Student: A methionine in one of the target's loops lies against the binder's first helix. The target is a CGNR zinc finger domain-containing protein from Actinoplanes, and our minibinder has 88 residues.

Target: MGQVAAGIDLSETNLLIAVANTGHDVSDELADIEAVSAWWASITGADVPPATTSVSVRGVERLRTLRSLIRRLAWGNNGIQLEPESAEEALFASLPLRPFVTGTKVGLRPAKATAAPIDVITAAGISALIHVTARPDWPRLKACRALDCGWVFVDGSRNMSRRWCDMGDCGNRAKGAAFRSRARQGRRTQQSAH

Starting binder: MEELIREYDRLSEKLSRLSRHLSSALAEYRAKLEELKAGEDIELTILQIFLNVIPFIEHTIRNMKAVIEKMREVIRKMEEEIEREERR

Tutor: Every structure and outcome here is computed, not measured. Each variant is compared with the template, the best design so far.

Student: Binder Asn52, in helix 2, packs against target Phe153 and Val154 and hydrogen-bonds to the latter's backbone; Pro55 grazes target Trp151. Will the target be bound less tightly after N52V and P55S?

Tutor: Yes, far less tightly, by prediction. No reliable pose emerges. Valine cannot make that side-chain hydrogen bond, but losing the proline may matter too.

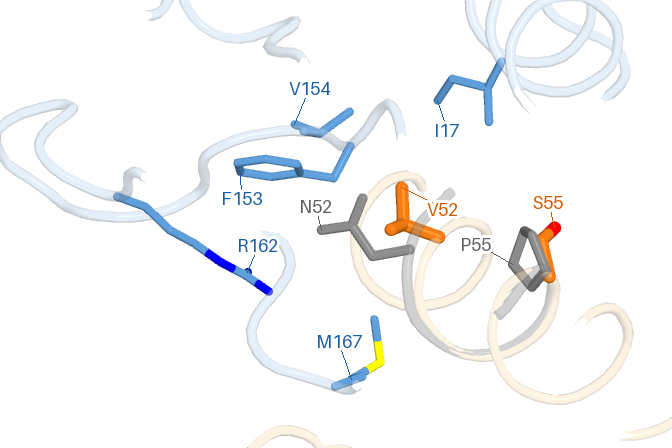
N52V and P55S overlaid on the earlier pose near target Phe153 and Val154, with old side chains gray, new ones orange and target residues blue. The close-ups each come from a single predicted structure, whose polar contacts are dashed; the text follows the consensus of the predictions, so the two can differ.

Student: Binder Ser24, in helix 1, touches target Met167, while Leu47 has no stable partner. Verdict on S24N with L47I?

Tutor: Beneficial in the model, so this becomes the template. Asn24 hydrogen-bonds to the target's Met167 backbone and Asp169, while Ile47 only brushes Val154. The longer-reaching amide is the likelier contributor, though neither substitution appears alone.

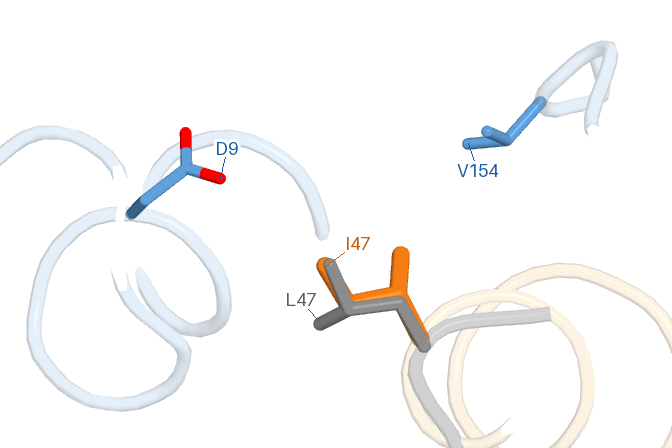
L47I beside target Asp9 and Val154.

Student: Binder His59 lies against target His24 and Trp151 and hydrogen-bonds to Asp25. Would H59K strengthen the grip?

Tutor: Yes, it strengthens predicted binding, and we carry it forward. Lysine keeps both ring contacts, hydrogen-bonds to the target's Thr22 backbone and Ser27, and forms a salt bridge with Glu29. A long chain with a positive tip seems to suit this acidic loop.

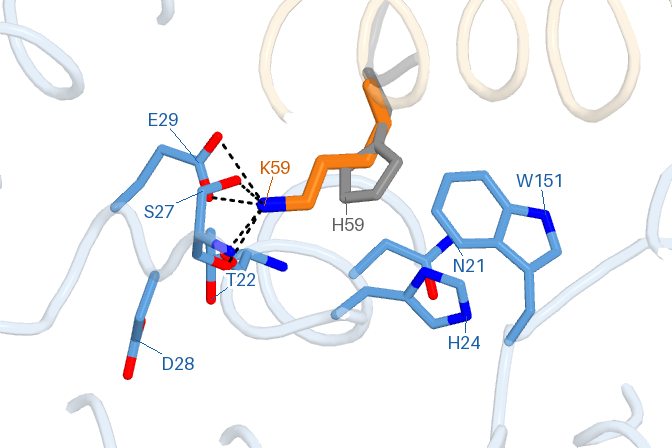
H59K among target Thr22, His24, Ser27, Glu29 and Trp151.

Student: Binder Glu28 rests on target Met167, and Lys59 holds that loop. Do E28D and K59I cost us anything?

Tutor: Yes, much predicted binding is lost. The shorter Asp28 hardly reaches Met167, and Ile59 keeps the ring contacts but no polar bonds. Either loss could contribute.

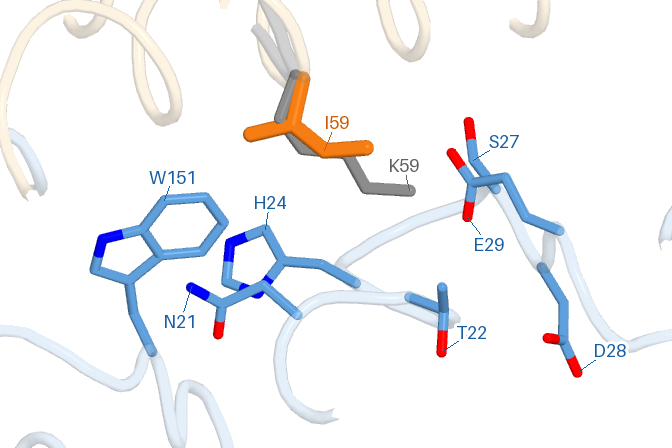
K59I near target His24, Ser27, Glu29 and Trp151.

Student: Binder Phe56 sits against target Trp151 and Met167. Is F56L enhancing, neutral or detrimental?

Tutor: Neutral for computed affinity, so the template stays. Leucine retains both partners and adds target Asp166, suggesting that hydrophobic bulk serves here without a ring.

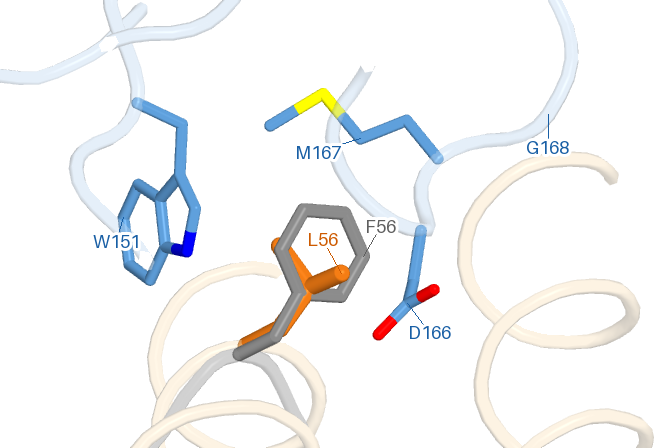
F56L with target Trp151, Asp166 and Met167.

Student: Binder Lys14 pairs with target Asp25 and touches Val26; Glu43 skims target Ala6. Up, down or flat after K14R and E43Y?

Tutor: Flat, as modelled, and neither is kept. Arginine preserves the salt bridge, while Tyr43 settles on target Gly2 and Ala5 without evident benefit.

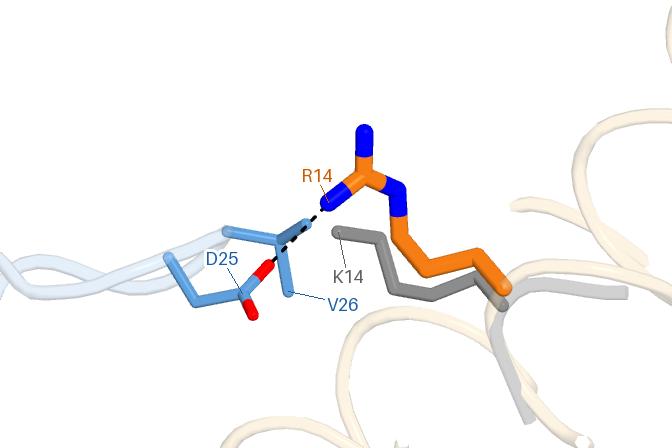
K14R beside target Asp25 and Val26.

Student: Back to binder Glu28, against target Met167. Will binding be less tight after E28P?

Tutor: Yes, much less, in the prediction, and no convincing complex forms. Proline lacks a backbone amide hydrogen and probably distorts helix 1 where it meets the methionine.

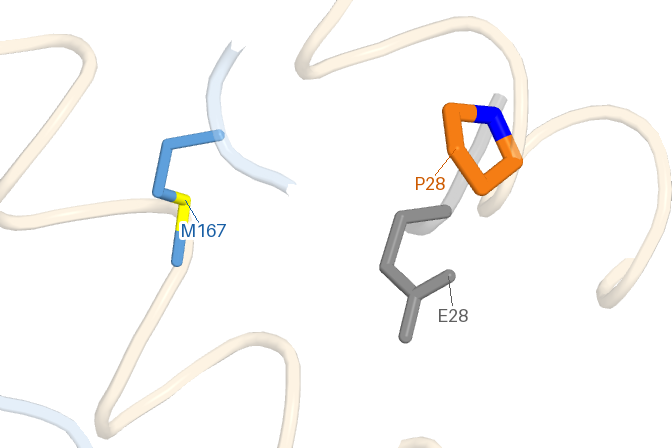
E28P near target Met167.

Student: Binder Arg17 grazes target Asp169, and Phe56 covers target Trp151 and Met167. Verdict on R17K plus F56E?

Tutor: Strongly detrimental by prediction, leaving no trustworthy pose. Putting a carboxylate against hydrophobic side chains is the likelier cause, although R17K is not cleared.

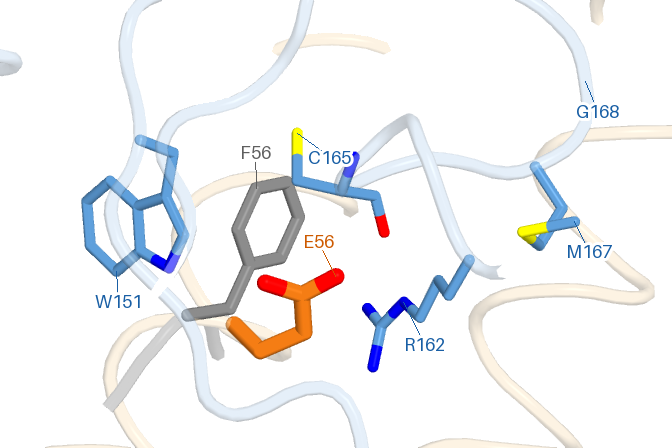
F56E near target Trp151 and Met167.

Student: Binder Ala25 touches target Met167, and Arg62 forms a salt bridge with target Glu29. Would A25Y and R62Y strengthen the grip?

Tutor: No, the modelled grip weakens. Tyr25 hydrogen-bonds to target Arg162 and the Cys165 backbone, but it and binder Asn24 both lose Met167. Tyr62 trades the salt bridge for contact with target Ser27. The new contacts apparently fail to repay those losses.

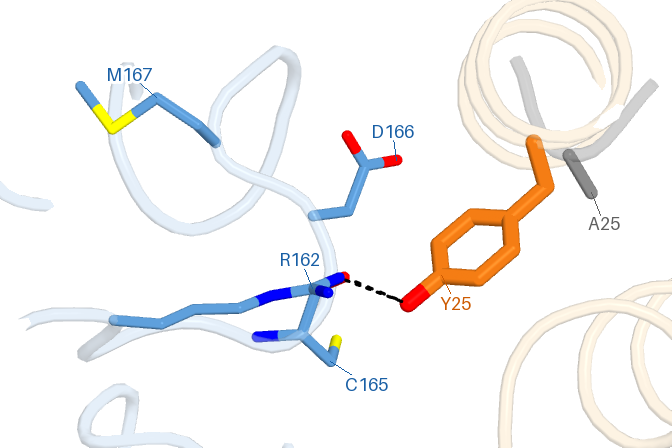
A25Y among target Arg162, Cys165, Asp166 and Met167.

Student: Binder Ile47 now meets target Ile8, Leu10 and Val154; Asn63 hydrogen-bonds to target His24 and Ser27. Is there a cost to I47Y with N63R?

Tutor: Yes, a large predicted loss. Tyr47 loses Ile8. Arg63 gains a salt bridge with target Asp25 but gives up asparagine's hydrogen bonds, and binder Lys59 lets go of Ser27. Both replacements may be too bulky.

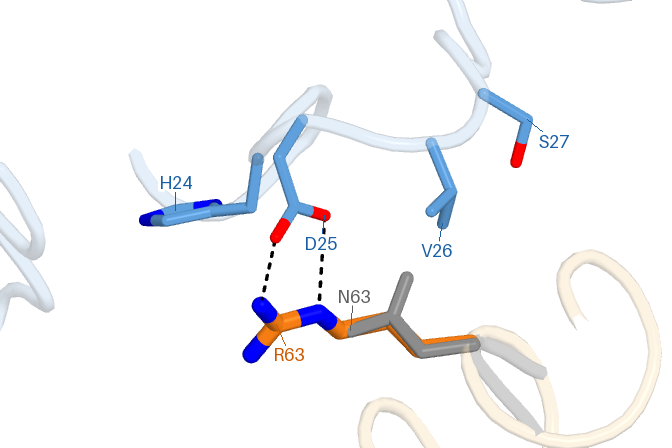
N63R beside target His24, Asp25, Val26 and Ser27.

Student: Binder Gln48 hydrogen-bonds to the backbone of target Gly156, while Phe50 makes no lasting contact. How would you classify Q48L with F50L?

Tutor: Enhancing for predicted affinity, giving a new template. Leu48 packs against target Val154 and Gly156, and Leu50 lightly touches target Leu10 and Asn14. Nonpolar packing may outweigh the lost hydrogen bond, though the two share the credit.

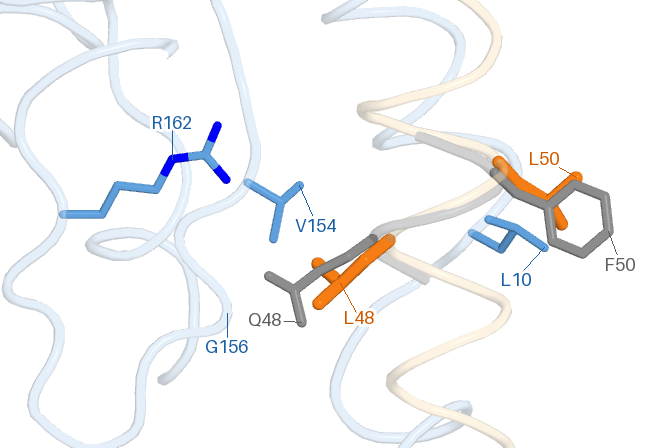
Q48L and F50L near target Leu10, Val154 and Gly156.

Student: Binder Ala25 rests on target Met167; Lys59 bonds to target Ser27 and Glu29. Up, down or flat after A25F and K59A?

Tutor: Sharply down, as computed. Ala59 retains only target Trp151. Phe25 contacts target Asp166 instead of Met167, and binder Asn24 loses its backbone hydrogen bond there, as with Tyr25. A large ring may crowd this loop, but losing the lysine confounds that reading.

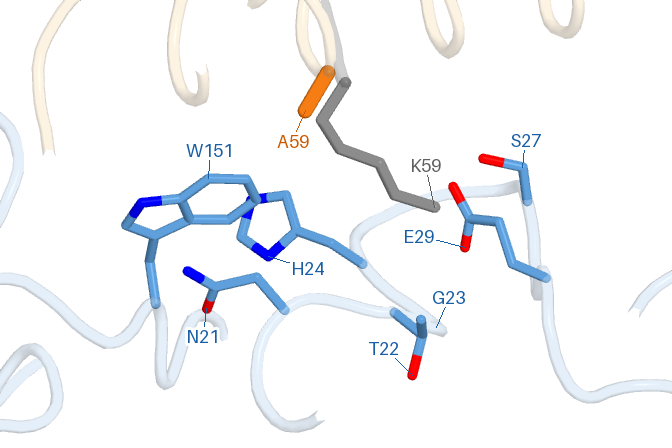
K59A near target His24, Ser27, Glu29 and Trp151.

Student: Binder Leu48 covers target Val154 and Gly156. Will the target be held less tightly after L48D?

Tutor: Yes, less tightly in the model. Aspartate gains a salt bridge with target Arg162 but abandons both packing partners. Covering this patch seems worth more than pairing with the nearby charge.

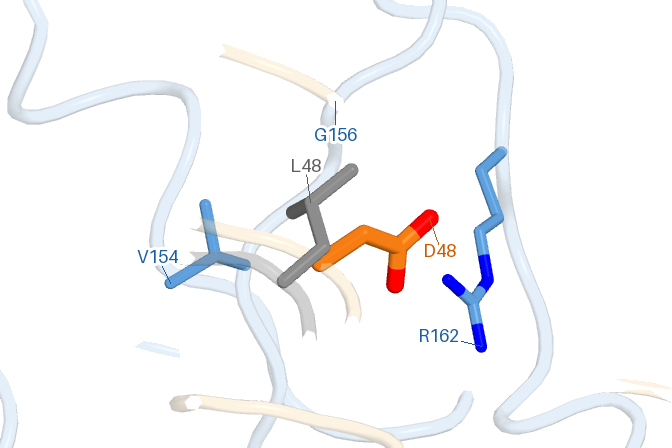
L48D with target Val154, Gly156 and Arg162.

Student: Binder Lys59 and Asn63 both hydrogen-bond to the target loop around Ser27. Verdict on K59S and N63S?

Tutor: Detrimental to expected binding. Ser59 touches only target Trp151, and Ser63 merely skims the loop. Serine is polar but probably too short to make those bonds.

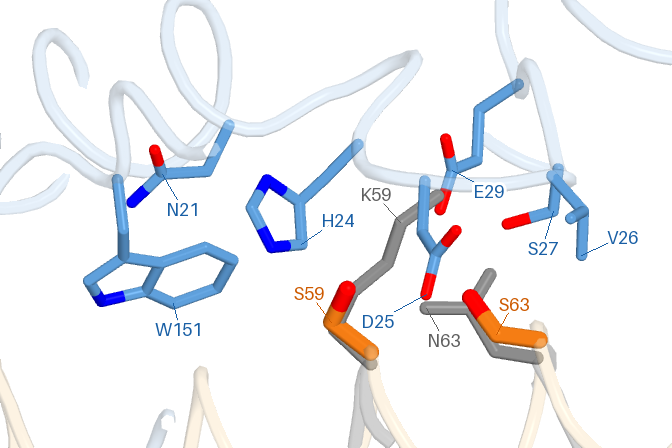
K59S and N63S facing target His24, Ser27, Glu29 and Trp151.

Student: Binder His21 hydrogen-bonds to the backbone of target Gly168, and Leu44 touches target Val4. Would H21N and L44M tighten the grip?

Tutor: No, predicted binding stays roughly where it was, as does the template. Asn21 still touches Gly168 without the hydrogen bond, and Met44 shifts to target Ala5 and Gly156. Both positions look tolerant, unless the effects cancel.

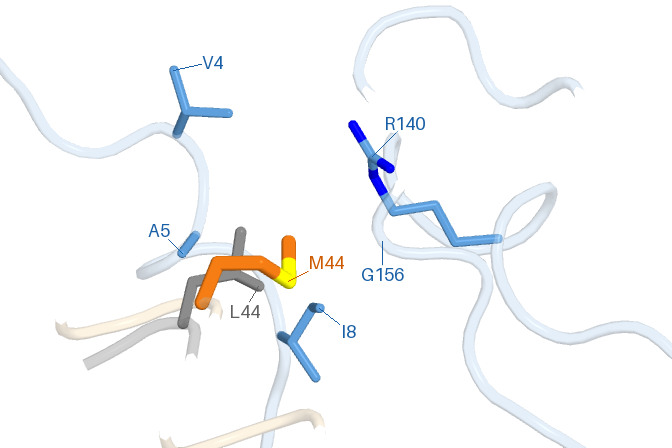
L44M near target Val4, Ala5 and Gly156.

Student: Binder Lys14 pairs with target Asp25; Phe56 contacts target Trp151, Met167 and Gly168. Do K14N and F56W cost anything?

Tutor: No cost; modelled binding holds, and neither is adopted. Asn14 loses the salt bridge, but binder Arg17 takes up Asp25, perhaps compensating. Trp56 additionally reaches target His24 and Cys165, without a net gain.

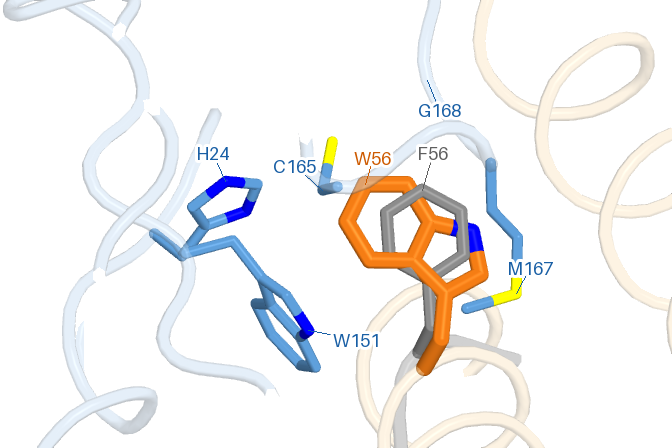
F56W among target His24, Trp151, Cys165 and Met167.

Student: Which design is best overall?

Tutor: The one carrying S24N, L47I, Q48L, F50L and H59K, with a confident modelled interface and far better predicted binding than the start.

Final binder: MEELIREYDRLSEKLSRLSRHLSNALAEYRAKLEELKAGEDIELTIILILLNVIPFIEKTIRNMKAVIEKMREVIRKMEEEIEREERR

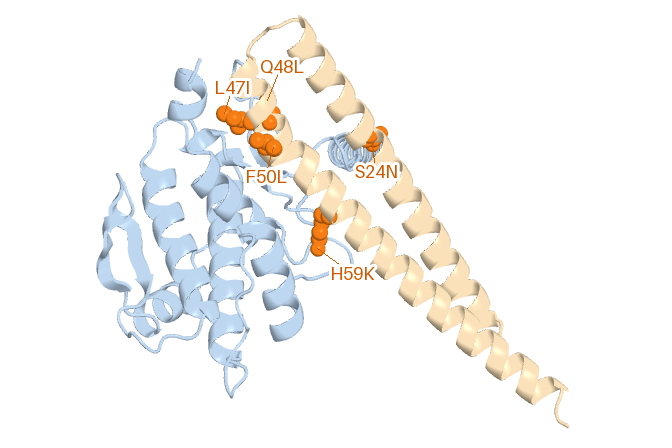
The final complex, with the target pale blue, the binder pale orange and side chains changed from the start as orange spheres.

Student: So what does this target want from a binder?

Tutor: The predictions favor hydrophobic side chains at binder positions 47, 48 and 51, covering the target's surface from Ile8 to Ile17 and around Val154, with Asn52 bonding to that strand's backbone. Position 56 suits leucine or an aromatic against target Trp151 and Met167. Helix 1 meets Met167 with Asn24, a small Ala25 and Glu28. For the target's acidic loop, Lys59 has the clearest support, joined by Arg62 and Asn63.

They disfavor proline at binder position 28 and aspartate at 48. Judging from paired substitutions, also avoid glutamate at 56, large rings at 25, and replacements at 52, 59 or 63 that give up their hydrogen bonds.